# Editing a nanobody against a bacterial cytochrome c

The starting design is a nanobody whose three binding loops, CDR1 to CDR3, rest mainly on two helical stretches of a bacterial cytochrome c. All structures here are models, and all effects on binding are predicted from them rather than measured.

Target sequence: MGAAPPAQRFQLPVSLNQVMVALVNDAADPIWVAAWRNPESERDWRELERLGRQLEIGGALLTVPGTGPMDAAWTSEQGWTAWSEELRLAGAGAVAAAEARDVEAISLAGDRIVEVCEGCHMQYKPDLPTGGEFGELSPTAADFEDEDAGEQPEE

Starting nanobody: QVQLVESGGGPVEAGGSLRLSCAASGRNAGYSIMAWFRQAPGKEREFLSVLRWSLDRTSIADSVKGRFTMSRDPAKITVYLQMNGLKPEDTAVYYCAARPPSGFLDSSSPNNYDDWGQGTQVTVSS

In silico complex, binder last:
Amino acid sequence: MGAAPPAQRFQLPVSLNQVMVALVNDAADPIWVAAWRNPESERDWRELERLGRQLEIGGALLTVPGTGPMDAAWTSEQGWTAWSEELRLAGAGAVAAAEARDVEAISLAGDRIVEVCEGCHMQYKPDLPTGGEFGELSPTAADFEDEDAGEQPEE
Amino acid sequence: QVQLVESGGGPVEAGGSLRLSCAASGRNAGYSIMAWFRQAPGKEREFLSVLRWSLDRTSIADSVKGRFTMSRDPAKITVYLQMNGLKPEDTAVYYCAARPPSGFLDSSSPNNYDDWGQGTQVTVSS
């Protein structure tokens, strides 16, 4: 019997809210505003390509449970996983638009990313923070701690 | 910055219709989030509708759904608010607003918009 052992279930040593803020939102916001800011230089376009790849990574990581109280519940649901895959594909779309140096395409890619984020958040994250509460500051993962949100898993 | 000029307001009888226009100019106008608000005397600004220009996608406030629609002219940087079945309580100054596409900011909050037109008065008589 030479069968390989079952693969170990991997858990991220960070919360999915940390992934959401520090990785996903960090990429999504600059991509969405990109056409408005008018990318002109090779540096501008290469930065957008890098951010699109960052978003692809974020989408993939959101399918893996982390340390947050809802993370196991979210990642066990097909709807959450489907939205996370849509985010990964939307990131790939932003990469393609940046590689093409196409301002109209990056504008559409940004809007698509936001539609995916909104769709998922309407189903799974009703307590999403507002930018107005933080004024001019960028939020951090600590601003979105879900200390009271989770249920203890049953044995 | 985006410059915005509203037009098409005026007096109208209850049950009537008006179409408001908002002409936008500036390099960023075609990449902006654009919205309609209104403000009745002594009241706060009320969100009516928003359009994401690059996708030509609109949302409309529940209070006016079925009566008001937002659209754009694909040949110009101009958005419209078609208002049907007007009531005296629709009397207000109607504003066009624009913002950059940024964050997941609440599109219904007037504080999230950087550029505003001067407004156009709509007066609905009974």

Residues are numbered sequentially along each chain, not by an antibody scheme. In CDR1, Y31 bridges the two stretches, lying against target A35, W36, V103, E104 and S107. In CDR2, R52 and R57 form salt bridges with target E118 and E115. In CDR3, P100 and P101 meet target W36, and F104 rests on target V114.

Each step edits the reference, the best design so far, and is compared with it.

## The binding loops on the target's helices

Step 1 combines R27W, L55Y and P101Y, giving a variant predicted to be a far weaker binder. In the reference, R27 hydrogen-bonds to target N38 and the A35 backbone, L55 lies along target L108, D111 and E115, and P101 fits against target W32, V33 and W36. Aromatic replacements may crowd these sites, but the variant has no reliable pose to show which matters.

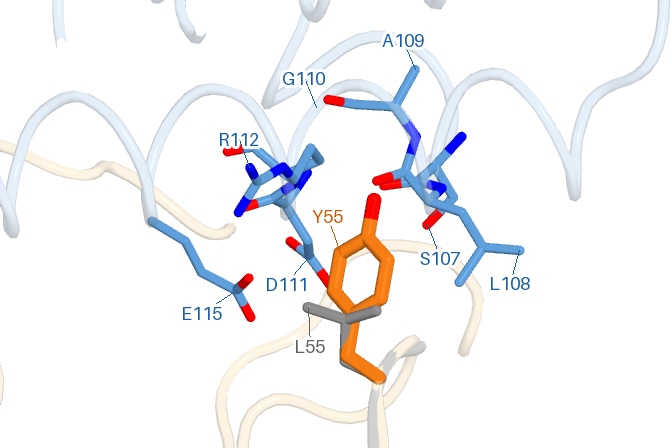
L55Y near target L108, D111 and E115, overlaid on the earlier pose, with the old side chain gray, the new one orange and target residues blue. The close-ups each come from a single predicted structure, whose polar contacts are dashed; the description keeps to bonds found in a majority of the models.

Step 2 makes Y31R alone, and the computed verdict is sharply reduced binding. The tyrosine spreads its ring between the helices and hydrogen-bonds to target E104. Arginine could in principle pair with that glutamate, yet the model finds no convincing placement. The broad aromatic surface probably counts for more than a matching charge.

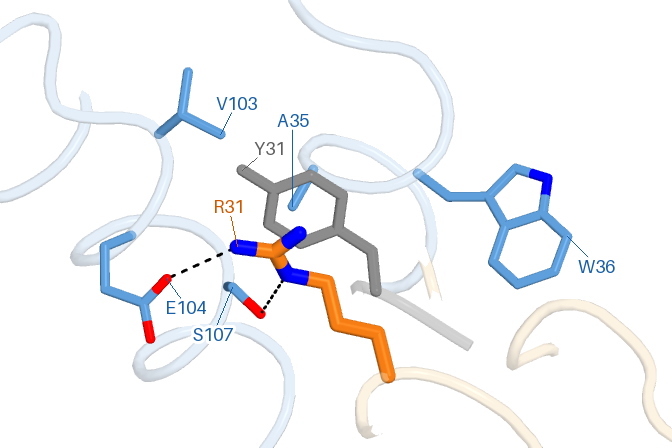
Y31R among target A35, W36, V103, E104 and S107.

With L55R installed in step 3, the nanobody is expected to be a roughly equivalent binder. Arginine gains a salt bridge with target E115 but gives up leucine's packing on target L108 and D111. Elsewhere, binder S54 loses its hydrogen bond to target S107, while binder F104 reaches target F134. Gains and losses seem to cancel, and L55 stays.

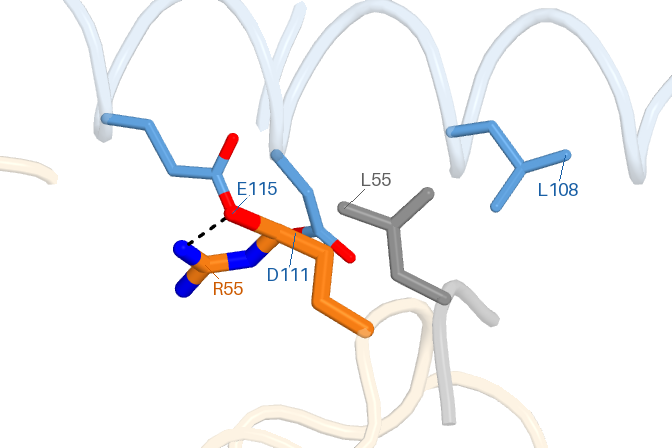
L55R beside target L108, D111 and E115.

Step 4 brings R27Y, N28M and R52H, and the model suggests much worse binding. No dependable pose emerges. Histidine is shorter than arginine and mostly neutral, so it is unlikely to keep the salt bridge with target E118. The other edits alter residues that touch target N38 and W36, so the cause could lie in either loop.

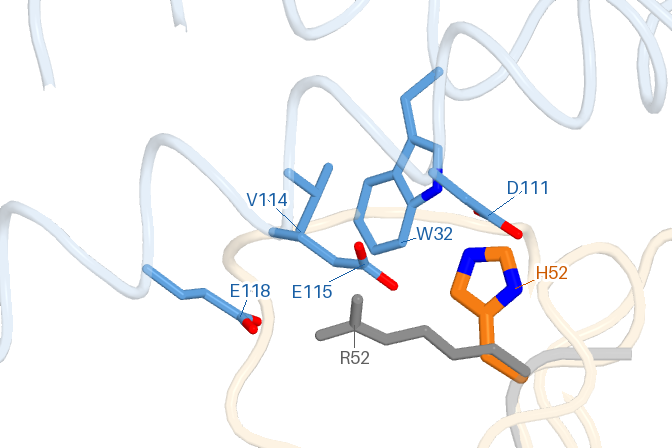
R52H near target W32, D111 and E118, overlaid on the earlier pose.

## CDR3 and the CDR1 contacts

Step 5 sets F104Y against the reference, and predicted binding is about the same. The ring leaves target V114 for D29 and P139, and the residue hydrogen-bonds to target N25 and, backbone to backbone, to G131. A longer list of contacts need not mean a better interface, and F104 stays.

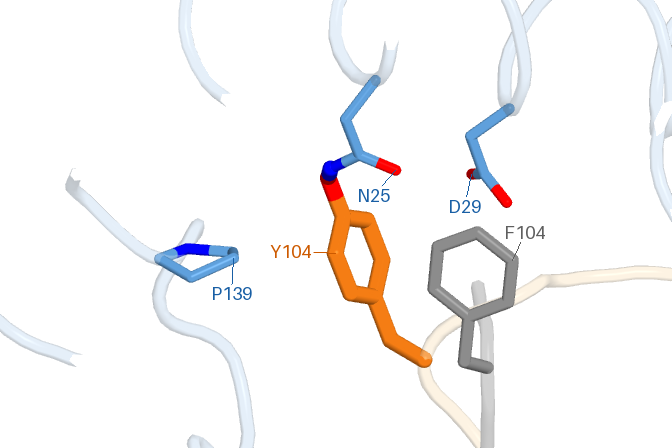
F104Y with target N25, D29 and P139, the old binder overlaid on the new pose.

Step 6 groups R27K, N28S and Y31R into a variant modelled as a far weaker binder. Lysine keeps the charge at position 27 but has fewer hydrogen-bond donors, and serine offers target W36 less surface than asparagine. The pose is uncertain, and since Y31R alone has a similar effect, little can be said about its companions.

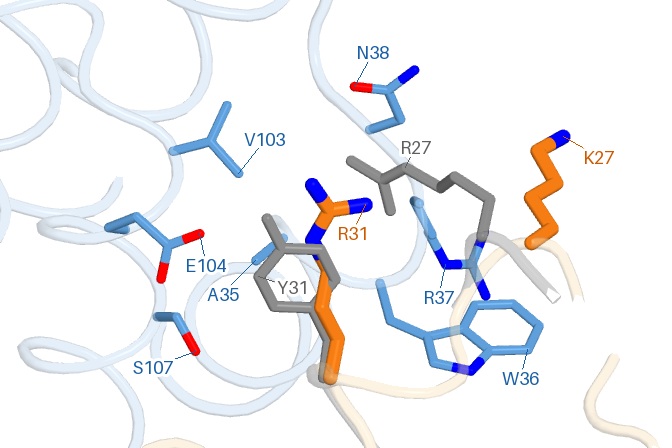
Y31R and R27K near target A35, W36, N38 and E104, overlaid on the earlier pose.

For G103R in step 7, the predicted verdict is improved binding. Glycine offers only a backbone hydrogen bond to target D29. Arginine keeps it, adds a hydrogen bond to target N25 and lays its long side chain against target W32 and V114 as the pose shifts. It appears to fill space that glycine leaves open. G103R is carried into the new reference.

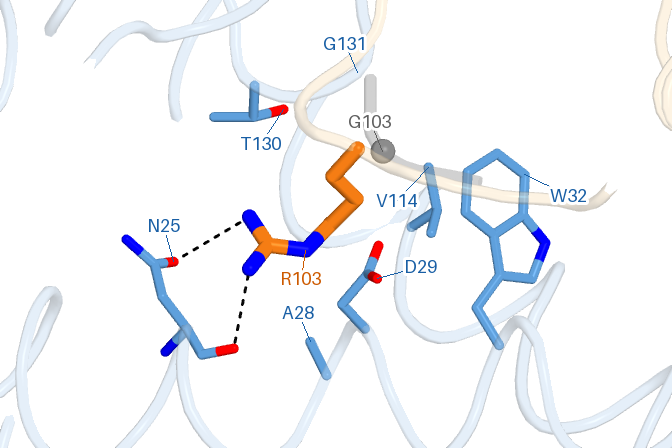
G103R among target N25, D29, W32 and V114.

With D106L in step 8, the nanobody is predicted to be an inferior binder. The aspartate only grazes target G132 and E136, and leucine finds no lasting partner. The pose moves: binder R52 gains target V114, but binder I33 and R52 lose target W32, and binder R103 loses its bond to D29. D106 may help position the loop, and it is retained.

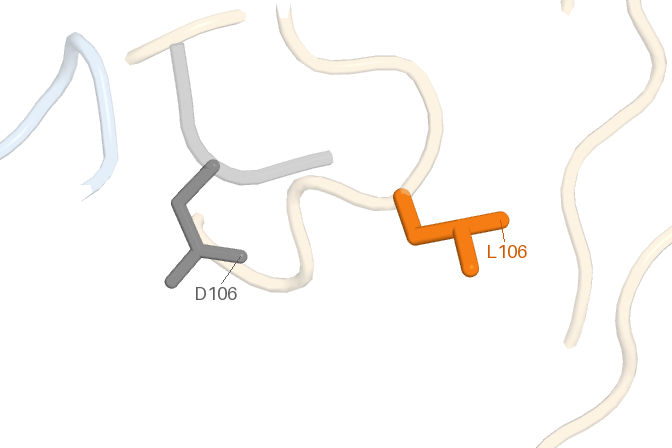
D106L, the old binder overlaid on the new pose, with no target residue close enough to draw.

## Around target W32, W36 and S107

Step 9 introduces R52N, S54E and S59M, and the expected result is much worse binding, without a trustworthy pose. Asparagine cannot reproduce the salt bridge from R52 to target E118. Glutamate brings negative charge to where S54 hydrogen-bonds with target S107 and the acidic D111. Either could be costly, whereas S59 has no stable target contact to lose.

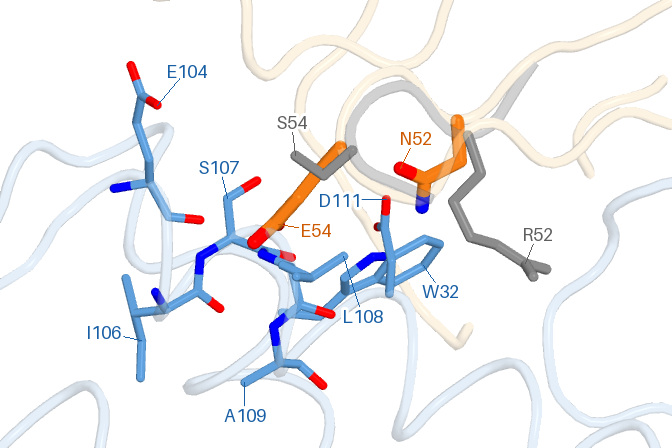
R52N and S54E near target W32, S107 and D111, overlaid on the earlier pose.

Step 10 compares Y31D, I33F and L105E with the reference, and computed binding is far inferior. Aspartate replaces the bridging ring with a negative charge near target E104, phenylalanine adds bulk by target W32, and glutamate replaces a leucine that skims target G131 and G132. With no credible pose, these effects cannot be separated.

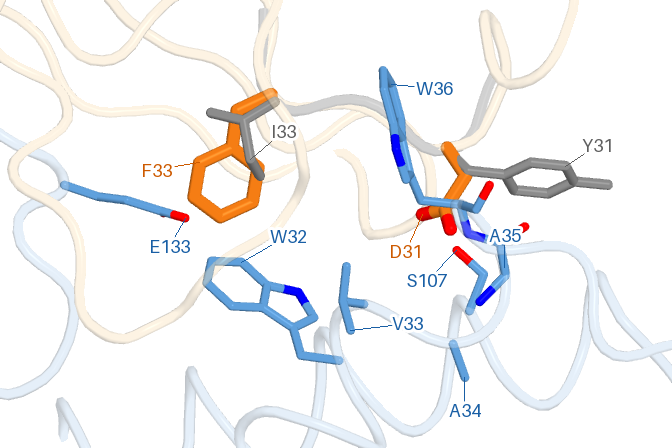
Y31D and I33F near target W32, A35, W36 and S107, overlaid on the earlier pose.

In step 11, N28D, Y31P and R99G yield a variant predicted to bind far more weakly. All three original residues meet target W36, R99 only lightly. Proline removes the aromatic ring and restricts the backbone, while glycine loosens CDR3. Loop shape may suffer along with packing, though the pose is too uncertain to tell.

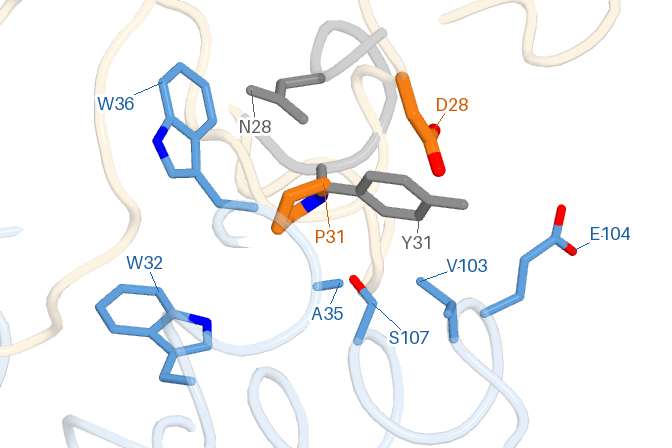
Y31P and N28D near target A35, W36 and E104, overlaid on the earlier pose.

Step 12 makes N28E, R99Y and R103N, and the modelled verdict is greatly reduced binding. E28 still lies on target W36, while Y99 holds no contact. The shorter N103 keeps target V114 but loses N25, D29 and W32, and binder R52, P101 and F104 also shed packing. This fits a need for reach at position 103, although that edit is not isolated.

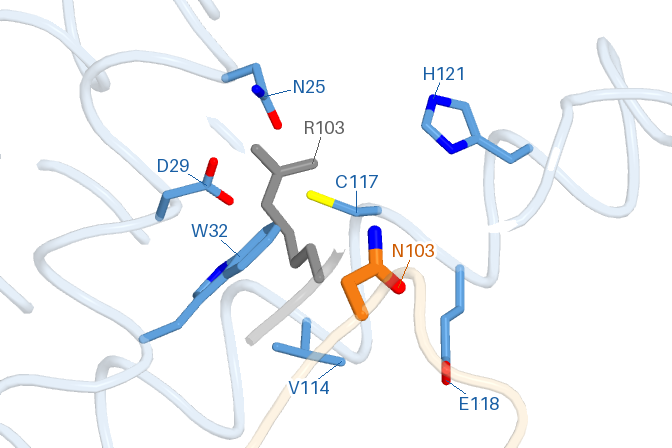
R103N with target N25, D29, W32 and V114.

With Y31M, T58I and S107T in step 13, the nanobody is expected to be a far inferior binder and has no well-defined pose. Binder T58 and S107 contribute little direct contact in the reference, so suspicion falls on Y31M without settling there. Methionine is hydrophobic but lacks tyrosine's flat, rigid face.

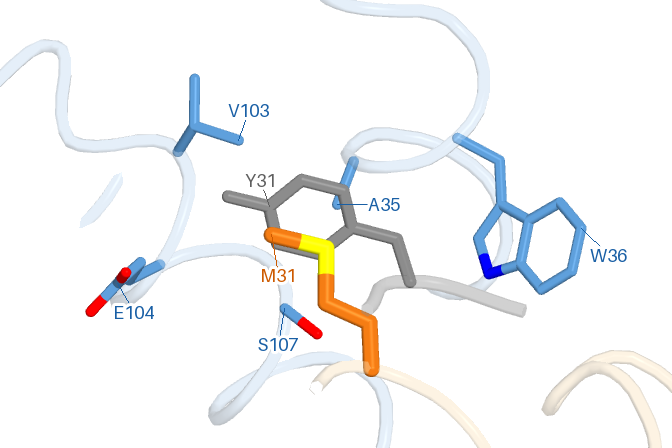
Y31M among target A35, W36, V103, E104 and S107.

## CDR3 near target W32 and G132

Step 14 tries S102G, and the prediction points to worse binding. Serine brushes target D29 and W32, and glycine does likewise while also skimming V33. However, the pose shifts, binder R52 leaves target W32, and binder R103 loses its hydrogen bonds to target N25 and D29. Added flexibility may unsettle this version of the loop. The reference is unchanged.

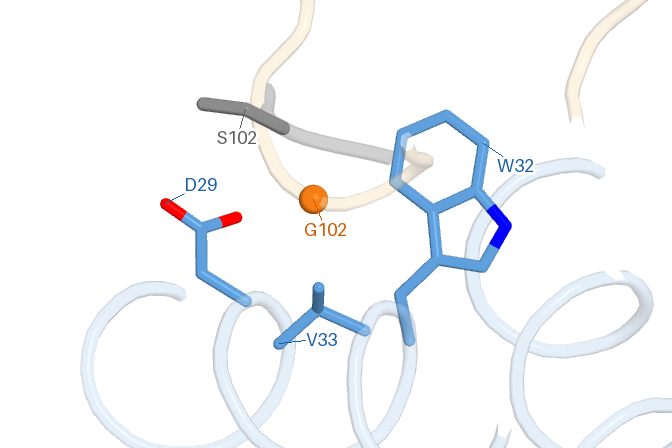
S102G beside target D29, W32 and V33.

Step 15 sets L105S against the reference, and the two are nearly indistinguishable in predicted binding. Leucine only grazes target G131 and G132, and serine still grazes G132. Binder R103 loses its contacts with target N25, D29 and W32 at no evident cost, so those contacts alone cannot explain the outcomes. The edit is not adopted here.

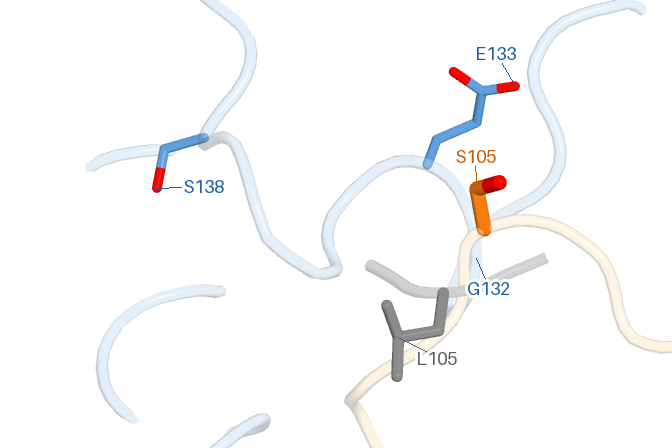
L105S near target G132, E133 and S138.

Step 16 joins I33M, S102G and L105S in a variant predicted to be a stronger binder. M33 gives up isoleucine's contact with target W32, while G102 lightly touches target W32 and V114, and S105 target E118 and T130. In the shifted pose, binder R52 trades target W32 for V114, and binder P101 leaves target W32 and V33. Target E118 gains packing from binder R103 and a hydrogen bond from the backbone of binder F104.

The benefit plausibly comes from reseating CDR3. Neither S102G nor L105S helps alone, and I33M is untested alone, so no single edit earns the credit. All three join G103R in the reference.

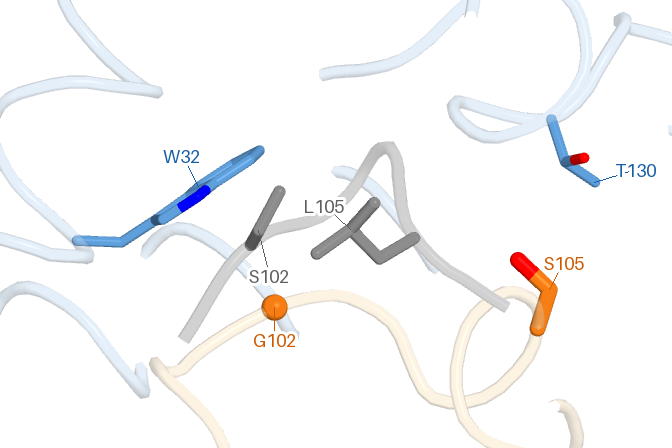
L105S and S102G with target W32 and T130, the old binder overlaid on the new pose.

## CDR2 along target S107 to E115

For S54T, R57N and R99Q in step 17, the computed verdict is sharply reduced binding, with no secure pose. Threonine keeps a hydroxyl but adds a methyl group where S54 nestles against target S107, L108 and D111. Asparagine forfeits the salt bridge to target E115, and glutamine removes a charge near target W36. Crowding and lost charge may both contribute.

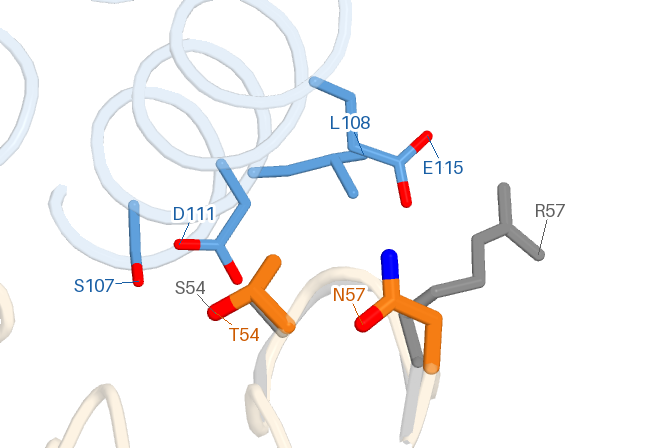
S54T and R57N near target S107, L108, D111 and E115, overlaid on the earlier pose.

With N28T, S54Y and R57F in step 18, the nanobody is predicted to be a far inferior binder. N28 hydrogen-bonds to the backbone of target W36 in the reference, a bond threonine may not reach. Tyrosine is bulky for serine's site, and phenylalanine cannot pair with target E115. Without a clear pose, these remain inferences.

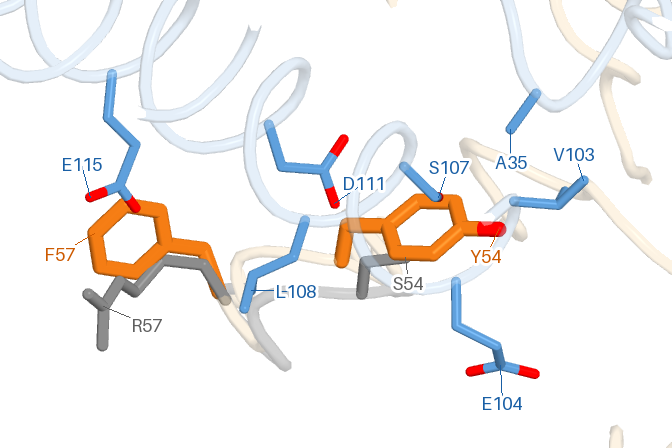
S54Y and R57F near target S107, L108, D111 and E115, overlaid on the earlier pose.

## The whole interface

The best design overall comes from step 16 and carries I33M, S102G, G103R and L105S. It is predicted to bind far better than the start, and its modelled interface is moderately confident.

Final nanobody: QVQLVESGGGPVEAGGSLRLSCAASGRNAGYSMMAWFRQAPGKEREFLSVLRWSLDRTSIADSVKGRFTMSRDPAKITVYLQMNGLKPEDTAVYYCAARPPGRFSDSSSPNNYDDWGQGTQVTVSS

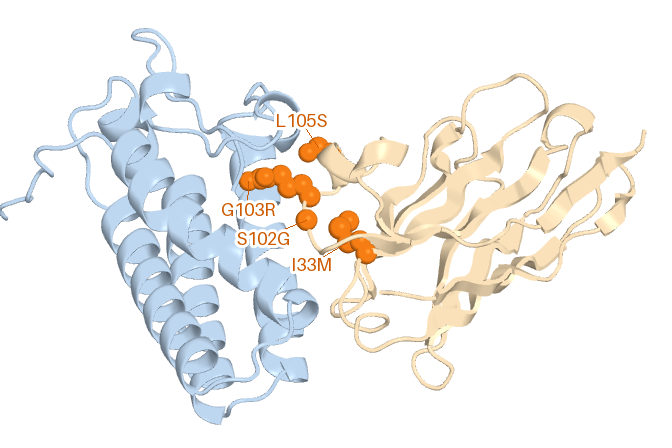
The final complex, with the target pale blue, the binder pale orange and side chains that differ from the start as orange spheres.

The predictions favor tyrosine at binder position 31, spanning the helices and hydrogen-bonding to target E104. They also favor a long arginine at 103, which ends up against target W32 and E118. Single edits support both choices.

Evidence from grouped edits is less direct, but it favors keeping R52 and R57 opposite target E118 and E115, and a small serine at 54 against target S107 and D111. Binder R27 and N28 supply hydrogen bonds around target A35 to N38, while P100 and P101 cover target W36. There is some latitude at 55, for leucine or arginine, and at 104, for phenylalanine or tyrosine.

The predictions argue against replacing the ring at 31, neutralizing the CDR2 arginines, enlarging 54 or putting leucine in place of D106. Small residues at 102 and 105 are favored as a set with M33, so edits to this loop are best judged in combination.